# A nanobody against a Thermotogota cupin domain

A lone phenylalanine stands out among the strand and loop residues of this site, which belongs to a cupin type-2 domain-containing protein from Thermotogota. The binder was a nanobody (VHH), varied by one mutation at a time. Each mutant was compared with the parent, meaning the best design up to that point. All structures and binding effects here came from computation, not measurement.

Target sequence: MKKVNMKELPVIFQKEGIKAKRIYDREAAQANIITIEPGYTLPLHTVPVDIFMFVLEGKGRFTIGDECFELTKHELIEGPKDVPHGIENTGNDPLKVLVVKTPRG

Starting nanobody: QVQLQESGGGLVQAGDSLRLSCTTSGSTFRYSGVGWFRQAPGEEREFGASITNNGVTVYADSVKGRFTISRDNAKNTVYLQMNSLKAEDTAVYYCAAIRDLFSVQASDIDYWGQGTQVTVSS

Modelled complex:
Amino acid sequence: MKKVNMKELPVIFQKEGIKAKRIYDREAAQANIITIEPGYTLPLHTVPVDIFMFVLEGKGRFTIGDECFELTKHELIEGPKDVPHGIENTGNDPLKVLVVKTPRG
Amino acid sequence: QVQLQESGGGLVQAGDSLRLSCTTSGSTFRYSGVGWFRQAPGEEREFGASITNNGVTVYADSVKGRFTISRDNAKNTVYLQMNSLKAEDTAVYYCAAIRDLFSVQASDIDYWGQGTQVTVSS
């Protein structure tokens, strides 16, 4: 069994203002840390499995379908499969969000 | 399950353009878009570009600015417009069903097309 430090993991996705690191990747679940810089938005998209999202740092506006929610550190929101979701960094600091897919899909 | 069929490959000269097509059929239930990967001889399949069902695009640095991915939902078809082709673009091009916009590694892909050869001569 091996400890994982996210600072040592590679960025697996980078698009203007948005980075992702994959911290766990098993058939039962996949976990990514998404970092969004101030003023940037992870655009609305769908995934074919249920997810949950947990704010590690910062604050943001989370869009789930037609609803919007403001979340800050230590708050969690679910993203149902096939429902569009997106994340806007509404703060002045980087927004870090743990996003978990169960199953990995 | 989902089936993907590429078309449009061929032999072209450096500097030319070529458009690839990927038509999807069957169940697309678990997939959020289509990606294009390529494999040069002796290499691993590498990510080129992807587009989600709602139009979000991602490009590898090596093709950004030269390749454009687009989709026609009415035809269940995704296009890869390849401009300013170079010899190093020579590869078999595969379309793939992606699960989300982060699906940029070959290990993320369950379903591939059969591939279409693109050869760029100098």
């Amino acid at each position: 069994m091996k400890k994982v430090n996210m600072k040592e993991l590679p960025v697996i996705f980078q698009k203007e203002g948005i980075k992702a690191k994959r911290i766990y990747d098993r058939e039962a679940a996949q976990a990514n840390i998404i970092t969004i810089e101030p003023g940037y938005t992870l655009p609305l998209h769908t995934v074919p499995v249920d997810i949950f999202m947990f704010v590690l740092e910062g604050k943001g506006r989370f869009t789930i379908g037609d609803e919007c929610f403001e979340l800050t550190k230590h708050e969690l929101i679910e993203g149902p499969k096939d429902v569009p979701h997106g994340i806007e960094n509404t703060g002045n600091d980087p927004l870090k969000v743990l996003v978990v897919k169960t199953p990995r899909g | 399950q989902v089936q993907l069929q590429e078309s449009g490959g061929g032999l072209v000269q450096a500097g030319d353009s070529l458009r690839l097509s990927c038509t999807t059929s069957g169940s697309t239930f678990r997939y959020s878009g289509v990606g294009w990967f390529r494999q040069a001889p002796g290499e691993e399949r590498e990510f080129g570009a992807s587009i989600t069902n709602n139009g979000v695009t991602v490009y590898a640095d090596s093709v950004k600015g030269r390749f454009t991915i687009s989709r026609d939902n009415a035809k269940n078809t995704v296009y890869l417009q390849m401009n300013s082709l170079k010899a190093e673009d020579t590869a078999v091009y595969y379309c793939a069903a992606i699960r989300d916009l982060f699906s940029v590694q070959a290990s993320d892909i369950d379903y591939w097309g059969q591939g279409t050869q693109v050869t760029v001569s100098s």

Residues are numbered sequentially along each chain, without an antibody numbering scheme. The starting design had no reliably modelled position on the target.

## Positions 101 and 102 in CDR3, and 57 in CDR2

Phe102→Arg replaced an aromatic ring in the binder's CDR3 with a long, positively charged side chain. With the parent's placement uncertain, the phenylalanine had no known partners. The mutation was expected to weaken the complex. The mutant could not be placed reliably either, so no contact explained the decline, and it was dropped.

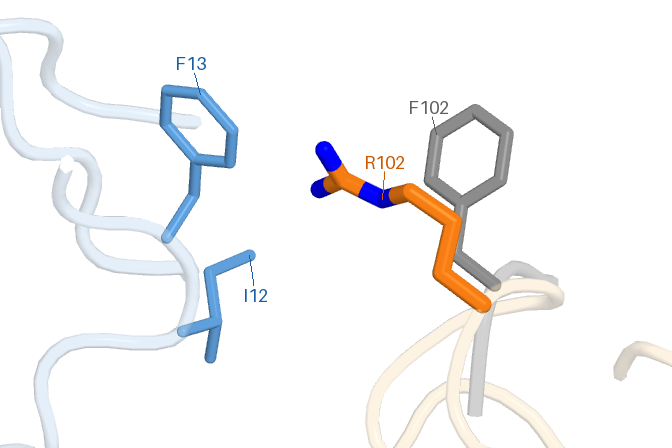
Phe102→Arg near target Ile12 and Phe13, with the old binder laid onto the new pose and, as in all close-ups, the old side chain gray, the new one orange and target residues blue. Dashes in these pictures mark polar contacts in a single prediction; the discussion ignores those that don't recur across predictions.

Thr57→Arg put a positive charge in CDR2, where the threonine likewise had no assignable contacts. The predicted outcome for binding was essentially no change. Arg57 found no consistent partner on the target, which probably left its charge with little to contribute. Thr57 stayed.

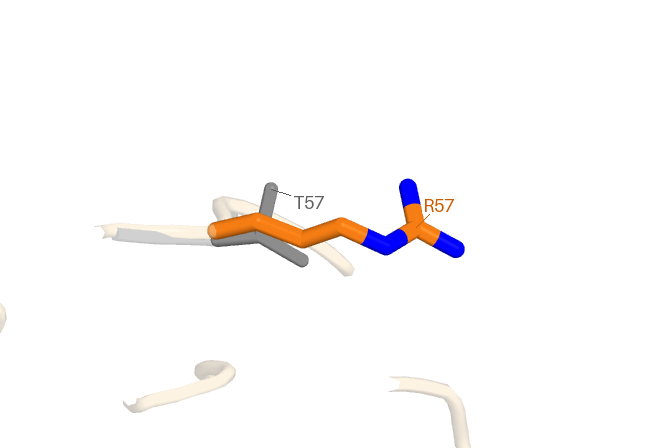
Thr57→Arg, with no target residue close enough to be drawn.

Leu101→Ile moved the branch point of a CDR3 side chain whose contacts were also undefined. The binder bearing it was predicted to engage the target about as tightly as the parent. Ile101 rested against the target's His45, but the swap preserved size and hydrophobicity and may have offered nothing that leucine lacked. It was not carried forward.

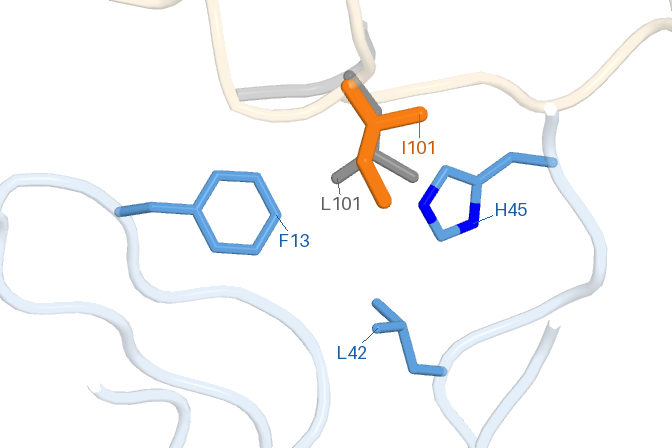
Leu101→Ile beside target Phe13, Leu42 and His45.

Phe102→Leu exchanged the ring, still without known partners, for a smaller aliphatic group. This variant looked like a better binder than the parent in the prediction. It had a well-defined pose, in which Leu102 packed against the target's Phe13 and Asn32 and its backbone hydrogen-bonded to the target's Arg22. Leucine probably fitted a space that suited neither a rigid ring nor a charged arginine. This mutant became the parent.

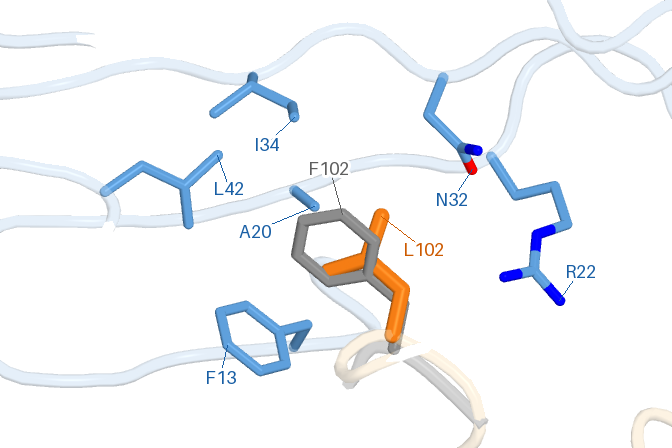
Phe102→Leu among target Phe13, Ala20, Arg22, Asn32, Ile34 and Leu42.

## The binder's Arg99 and Val56 beside the target loops

Arg99→Leu removed a charge from CDR3. The arginine had only grazed the target's Thr46, Pro48 and Gly105. The mutation was expected to weaken the complex greatly, and the mutant had no dependable pose. Such light contacts did not account for so large a loss, though arginine may have supported the shape of CDR3 or suited this polar edge better than a hydrophobic group. Arg99 was retained.

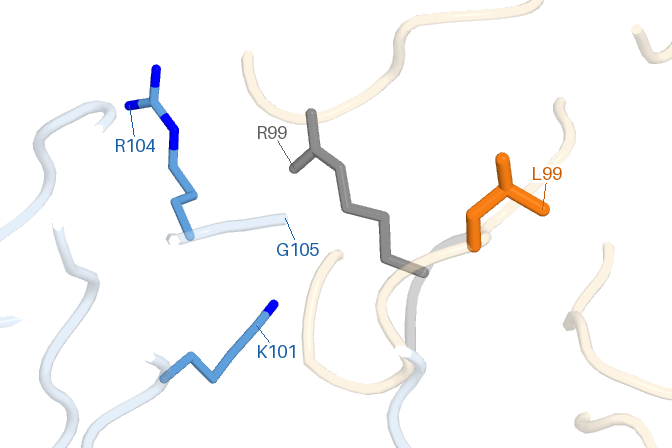
Arg99→Leu laid onto the parent's pose, near target Lys101, Arg104 and Gly105.

Val56→Pro altered a CDR2 residue that had packed against the target's Pro43. The computed outcome was a steep decline in binding, and the binder no longer settled in a clear position. Proline is nonpolar like valine, but it restricts the backbone and lacks an amide hydrogen, so it may have distorted the loop. The mutant was discarded.

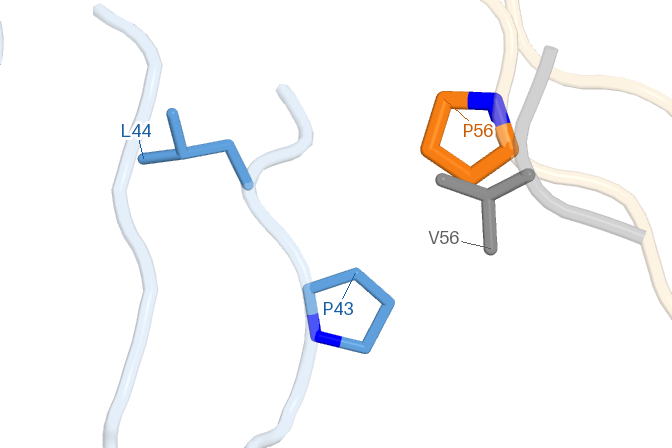
Val56→Pro next to target Pro43 and Leu44.

Val56→Lys placed a flexible, charged side chain at the same contact with the target's Pro43. The binder bearing it was predicted to engage the target far less tightly than the parent, again without a trustworthy pose. Taken with the proline result, this suggested that the position needed a compact nonpolar group on an ordinary backbone. Val56 remained.

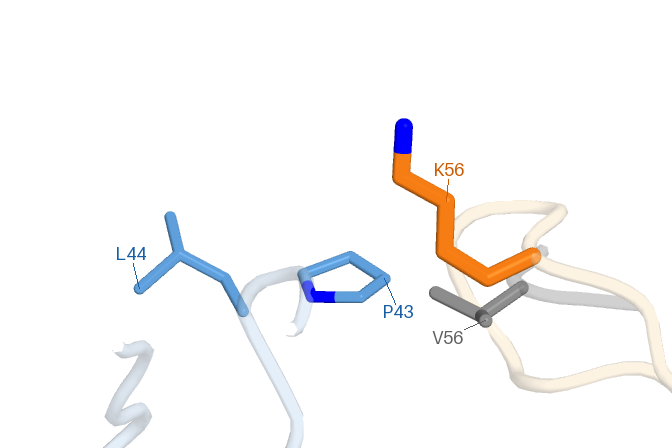
Val56→Lys next to target Pro43 and Leu44.

## CDR3 against the target's Arg22 and Lys101

Leu102→Val shortened the binder side chain that lay against the target's Phe13 and Asn32, at the residue whose backbone bonded to Arg22. In the modelling, the variant looked like a much worse binder than the parent, and its placement became uncertain. Valine may have fallen short of those surfaces, or its branch next to the backbone may have crowded the loop. Leucine was kept.

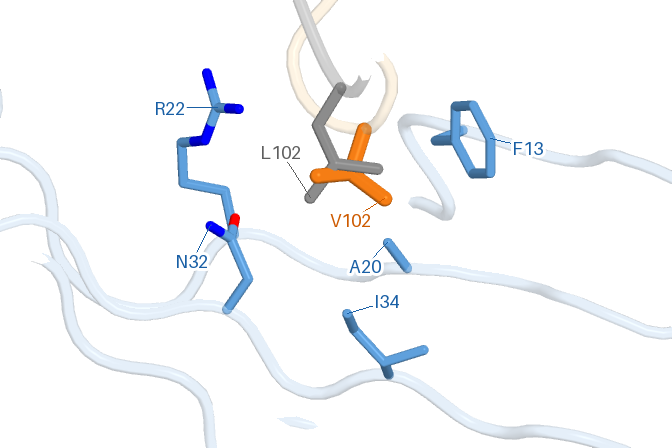
Leu102→Val laid onto the parent's pose, among target Phe13, Ala20, Arg22, Asn32 and Ile34.

Asp108→Glu lengthened an acidic CDR3 side chain. The aspartate had formed a salt bridge with the target's Arg22 while lying close to the like charge of the target's Asp25. The mutation was expected to weaken the complex.

Glu108 kept the salt bridge and was no longer close to Asp25, but other contacts shifted. The binder's Leu102 lost its hydrogen bond to Arg22 and its packing on Asn32, and the binder's Val104 came away from the target's Ile12. The binder's Arg99 gained a hydrogen bond to the backbone of target Gly105, but also approached the positive charge of target Arg104. The extra methylene seemed to preserve one ion pair at the cost of the surrounding fit, and Asp108 stayed.

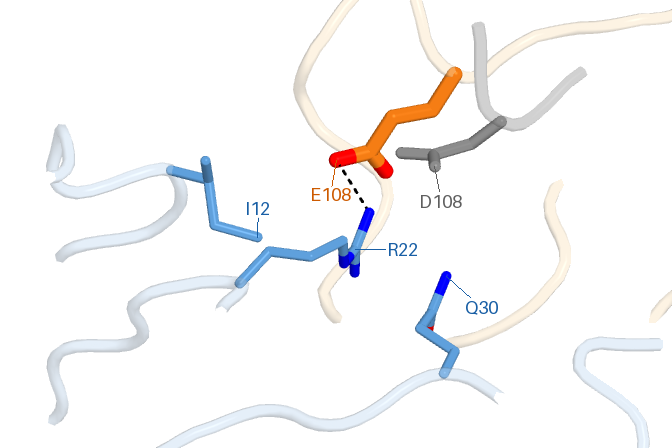
Asp108→Glu near target Ile12, Arg22 and Gln30.

Asp100→Val put a nonpolar group in place of the CDR3 carboxylate that had formed a salt bridge with the target's Lys101. The predicted outcome was a large decline in binding, with no reliable pose. Valine could offer the lysine neither a countercharge nor a hydrogen bond, which was the likely cause. The parent was unchanged.

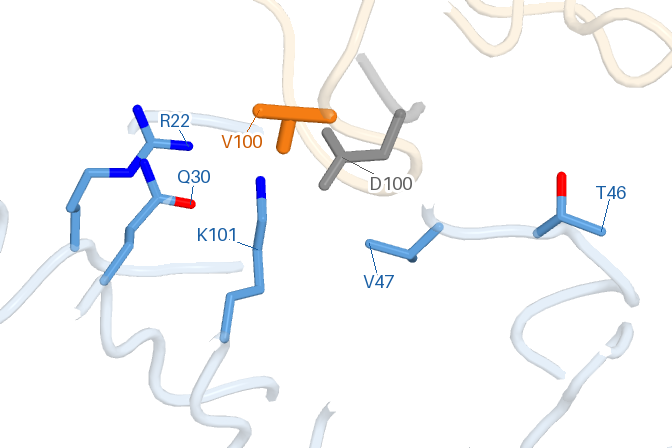
Asp100→Val laid onto the parent's pose, near target Arg22, Gln30, Thr46, Val47 and Lys101.

## CDR1, and CDR3 at the target's Ile12 strand

Phe29→Ser replaced a large hydrophobic residue in CDR1 with a small polar one. The phenylalanine had made no lasting contact with the target. The binder bearing serine was predicted to engage the target more tightly than the parent. Ser29 made no lasting contact either, so the interface did not explain the gain, although an indirect effect on loop shape was possible. This mutant became the parent, carrying Ser29 along with Leu102.

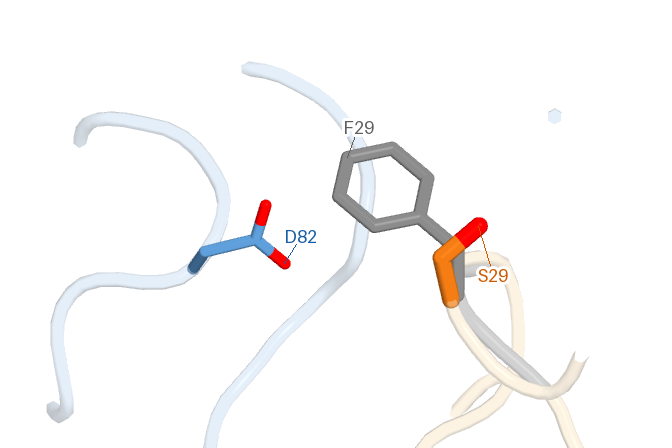
Phe29→Ser, with target Asp82 drawn.

Val104→Thr swapped a methyl group for a hydroxyl in the binder's CDR3, where the valine had packed against the target's Ile12 and Phe13. The variant looked like a far better binder than the parent in the computed comparison. Thr104 hydrogen-bonded to the backbone of Ile12 in place of that packing, while the binder's Gln105 lost a hydrogen bond to the target's Arg22. Threonine has nearly the shape of valine, so the gain probably came from pairing a polar group with an available backbone group on the target strand. Thr104 was carried forward into the new parent.

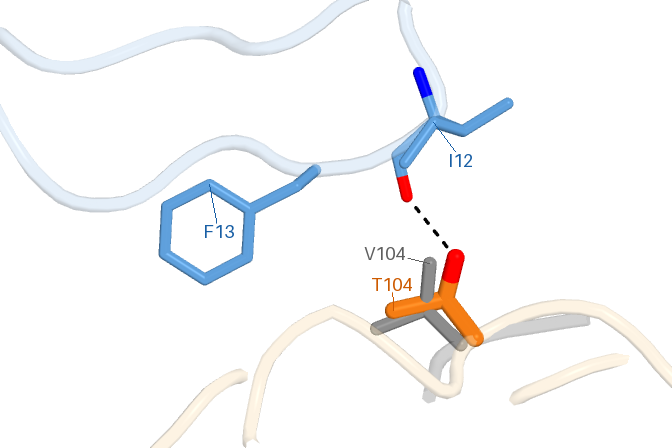
Val104→Thr beside target Ile12 and Phe13.

## Contacts with the target's Lys101 and Phe13

Asp100→Ser put a small, neutral hydroxyl at the binder position that had paired with the target's Lys101. The mutation was expected to weaken the complex severely, and the mutant could not be placed with confidence. Serine was polar but fared poorly, as valine had, suggesting that the lysine needed the charge or reach of aspartate. The mutation was dropped.

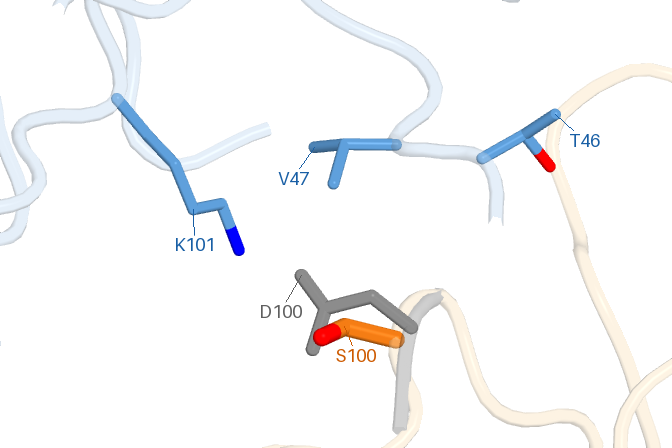
Asp100→Ser laid onto the parent's pose, near target Thr46, Val47 and Lys101.

Val58→Met lengthened a CDR2 side chain that had rested on the target's Phe13. The modelled outcome for binding was a large decline. Met58 still touched Phe13 and also reached the target's Lys15, so the contacts alone did not explain the loss. The longer, more flexible chain may have fitted poorly where a compact one had sufficed. Val58 was retained.

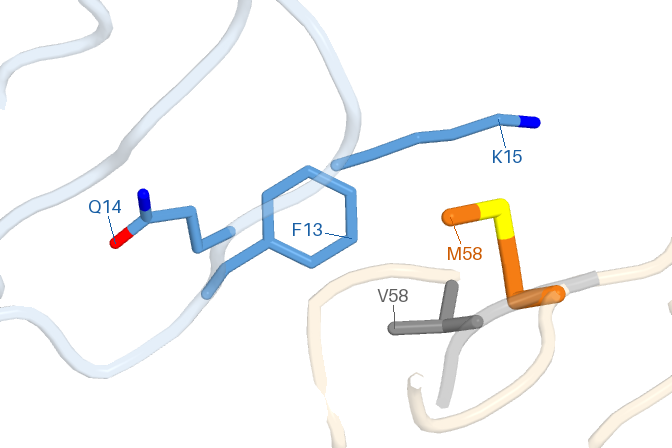
Val58→Met beside target Phe13, Gln14 and Lys15.

Leu102→Ile substituted an isomer for the binder leucine that packed on the target's Phe13 and Asn32 and bonded through its backbone to Arg22. The binder bearing it was predicted to engage the target much less tightly than the parent. Ile102 kept all of those contacts, which therefore gave no explanation. Isoleucine and valine both branch next to the backbone, however, and both fared badly, so side-chain shape probably mattered beyond hydrophobicity or volume. Leu102 stayed.

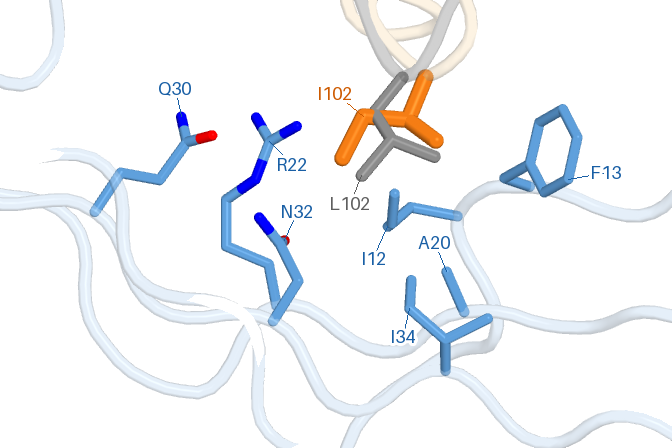
Leu102→Ile among target Ile12, Phe13, Ala20, Arg22, Gln30, Asn32 and Ile34.

Asp100→Asn replaced the binder carboxylate facing the target's Lys101 with a neutral amide of nearly the same size. In the prediction, this variant looked like a far worse binder than the parent, and it had no well-defined pose. Because asparagine preserved the reach of aspartate, the negative charge was the most likely requirement, in line with the valine and serine results. Asp100 was kept.

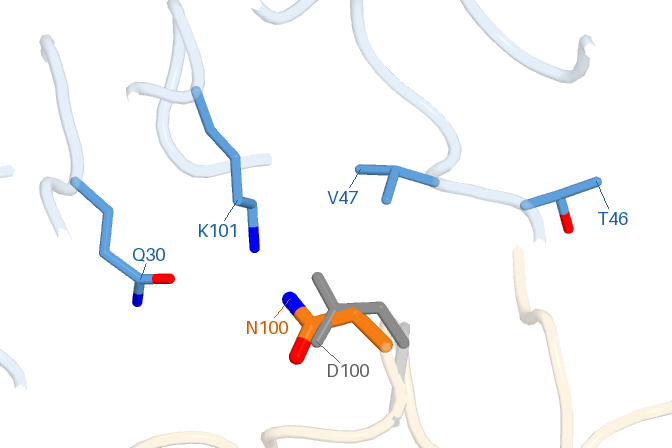
Asp100→Asn laid onto the parent's pose, near target Gln30, Thr46, Val47 and Lys101.

## The complex as a whole

The best design was Phe29→Ser/Phe102→Leu/Val104→Thr. It was predicted to bind far better than the starting nanobody, and its interface was modelled with confidence.

Final nanobody: QVQLQESGGGLVQAGDSLRLSCTTSGSTSRYSGVGWFRQAPGEEREFGASITNNGVTVYADSVKGRFTISRDNAKNTVYLQMNSLKAEDTAVYYCAAIRDLLSTQASDIDYWGQGTQVTVSS

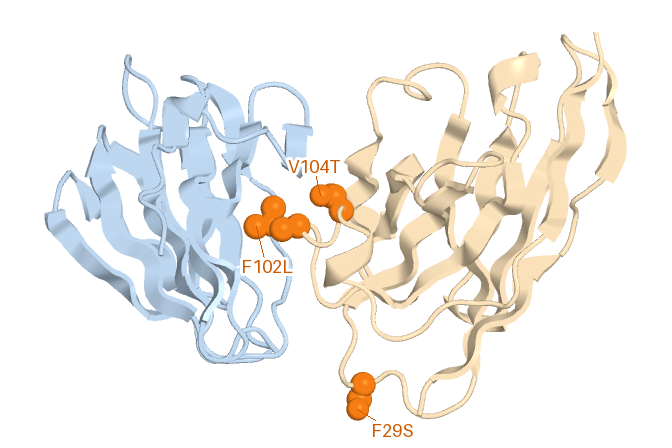
The whole final complex, with the target pale blue, the binder pale orange and the side chains that differ from the start shown as orange spheres.

## What this target wants from a binder

The predictions favored a nonpolar cluster around the target's Phe13, supplied by the binder's Val58, Leu101 and Leu102, with Leu101 also touching the target's His45. Position 102 was particular about shape, and leucine did better there than phenylalanine, arginine, valine or isoleucine. In CDR2, compact valines were preferred both at 58 and at 56, which faced the target's Pro43.

Around that cluster, the models favored acidic side chains opposite the target's basic ones: Asp100 for Lys101, and Asp108 for Arg22. They also favored polar groups facing the target's backbone. The binder's Thr104 bonded to Ile12, and its Arg99 to Gly105. The binder's Asn54, never varied, bonded to the backbone of target Leu44, while the backbone of binder Thr57 bonded to target Lys15. Serine was preferred to phenylalanine at binder position 29, for reasons the contacts did not reveal.

The predictions argued against neutralizing the binder's Asp100, lengthening Asp108 or Val58, replacing Arg99 with leucine, putting proline or lysine at 56, and branching next to the backbone at 102. They favored a precise fit of shape and charge, since keeping or even adding contacts did not ensure stronger predicted binding.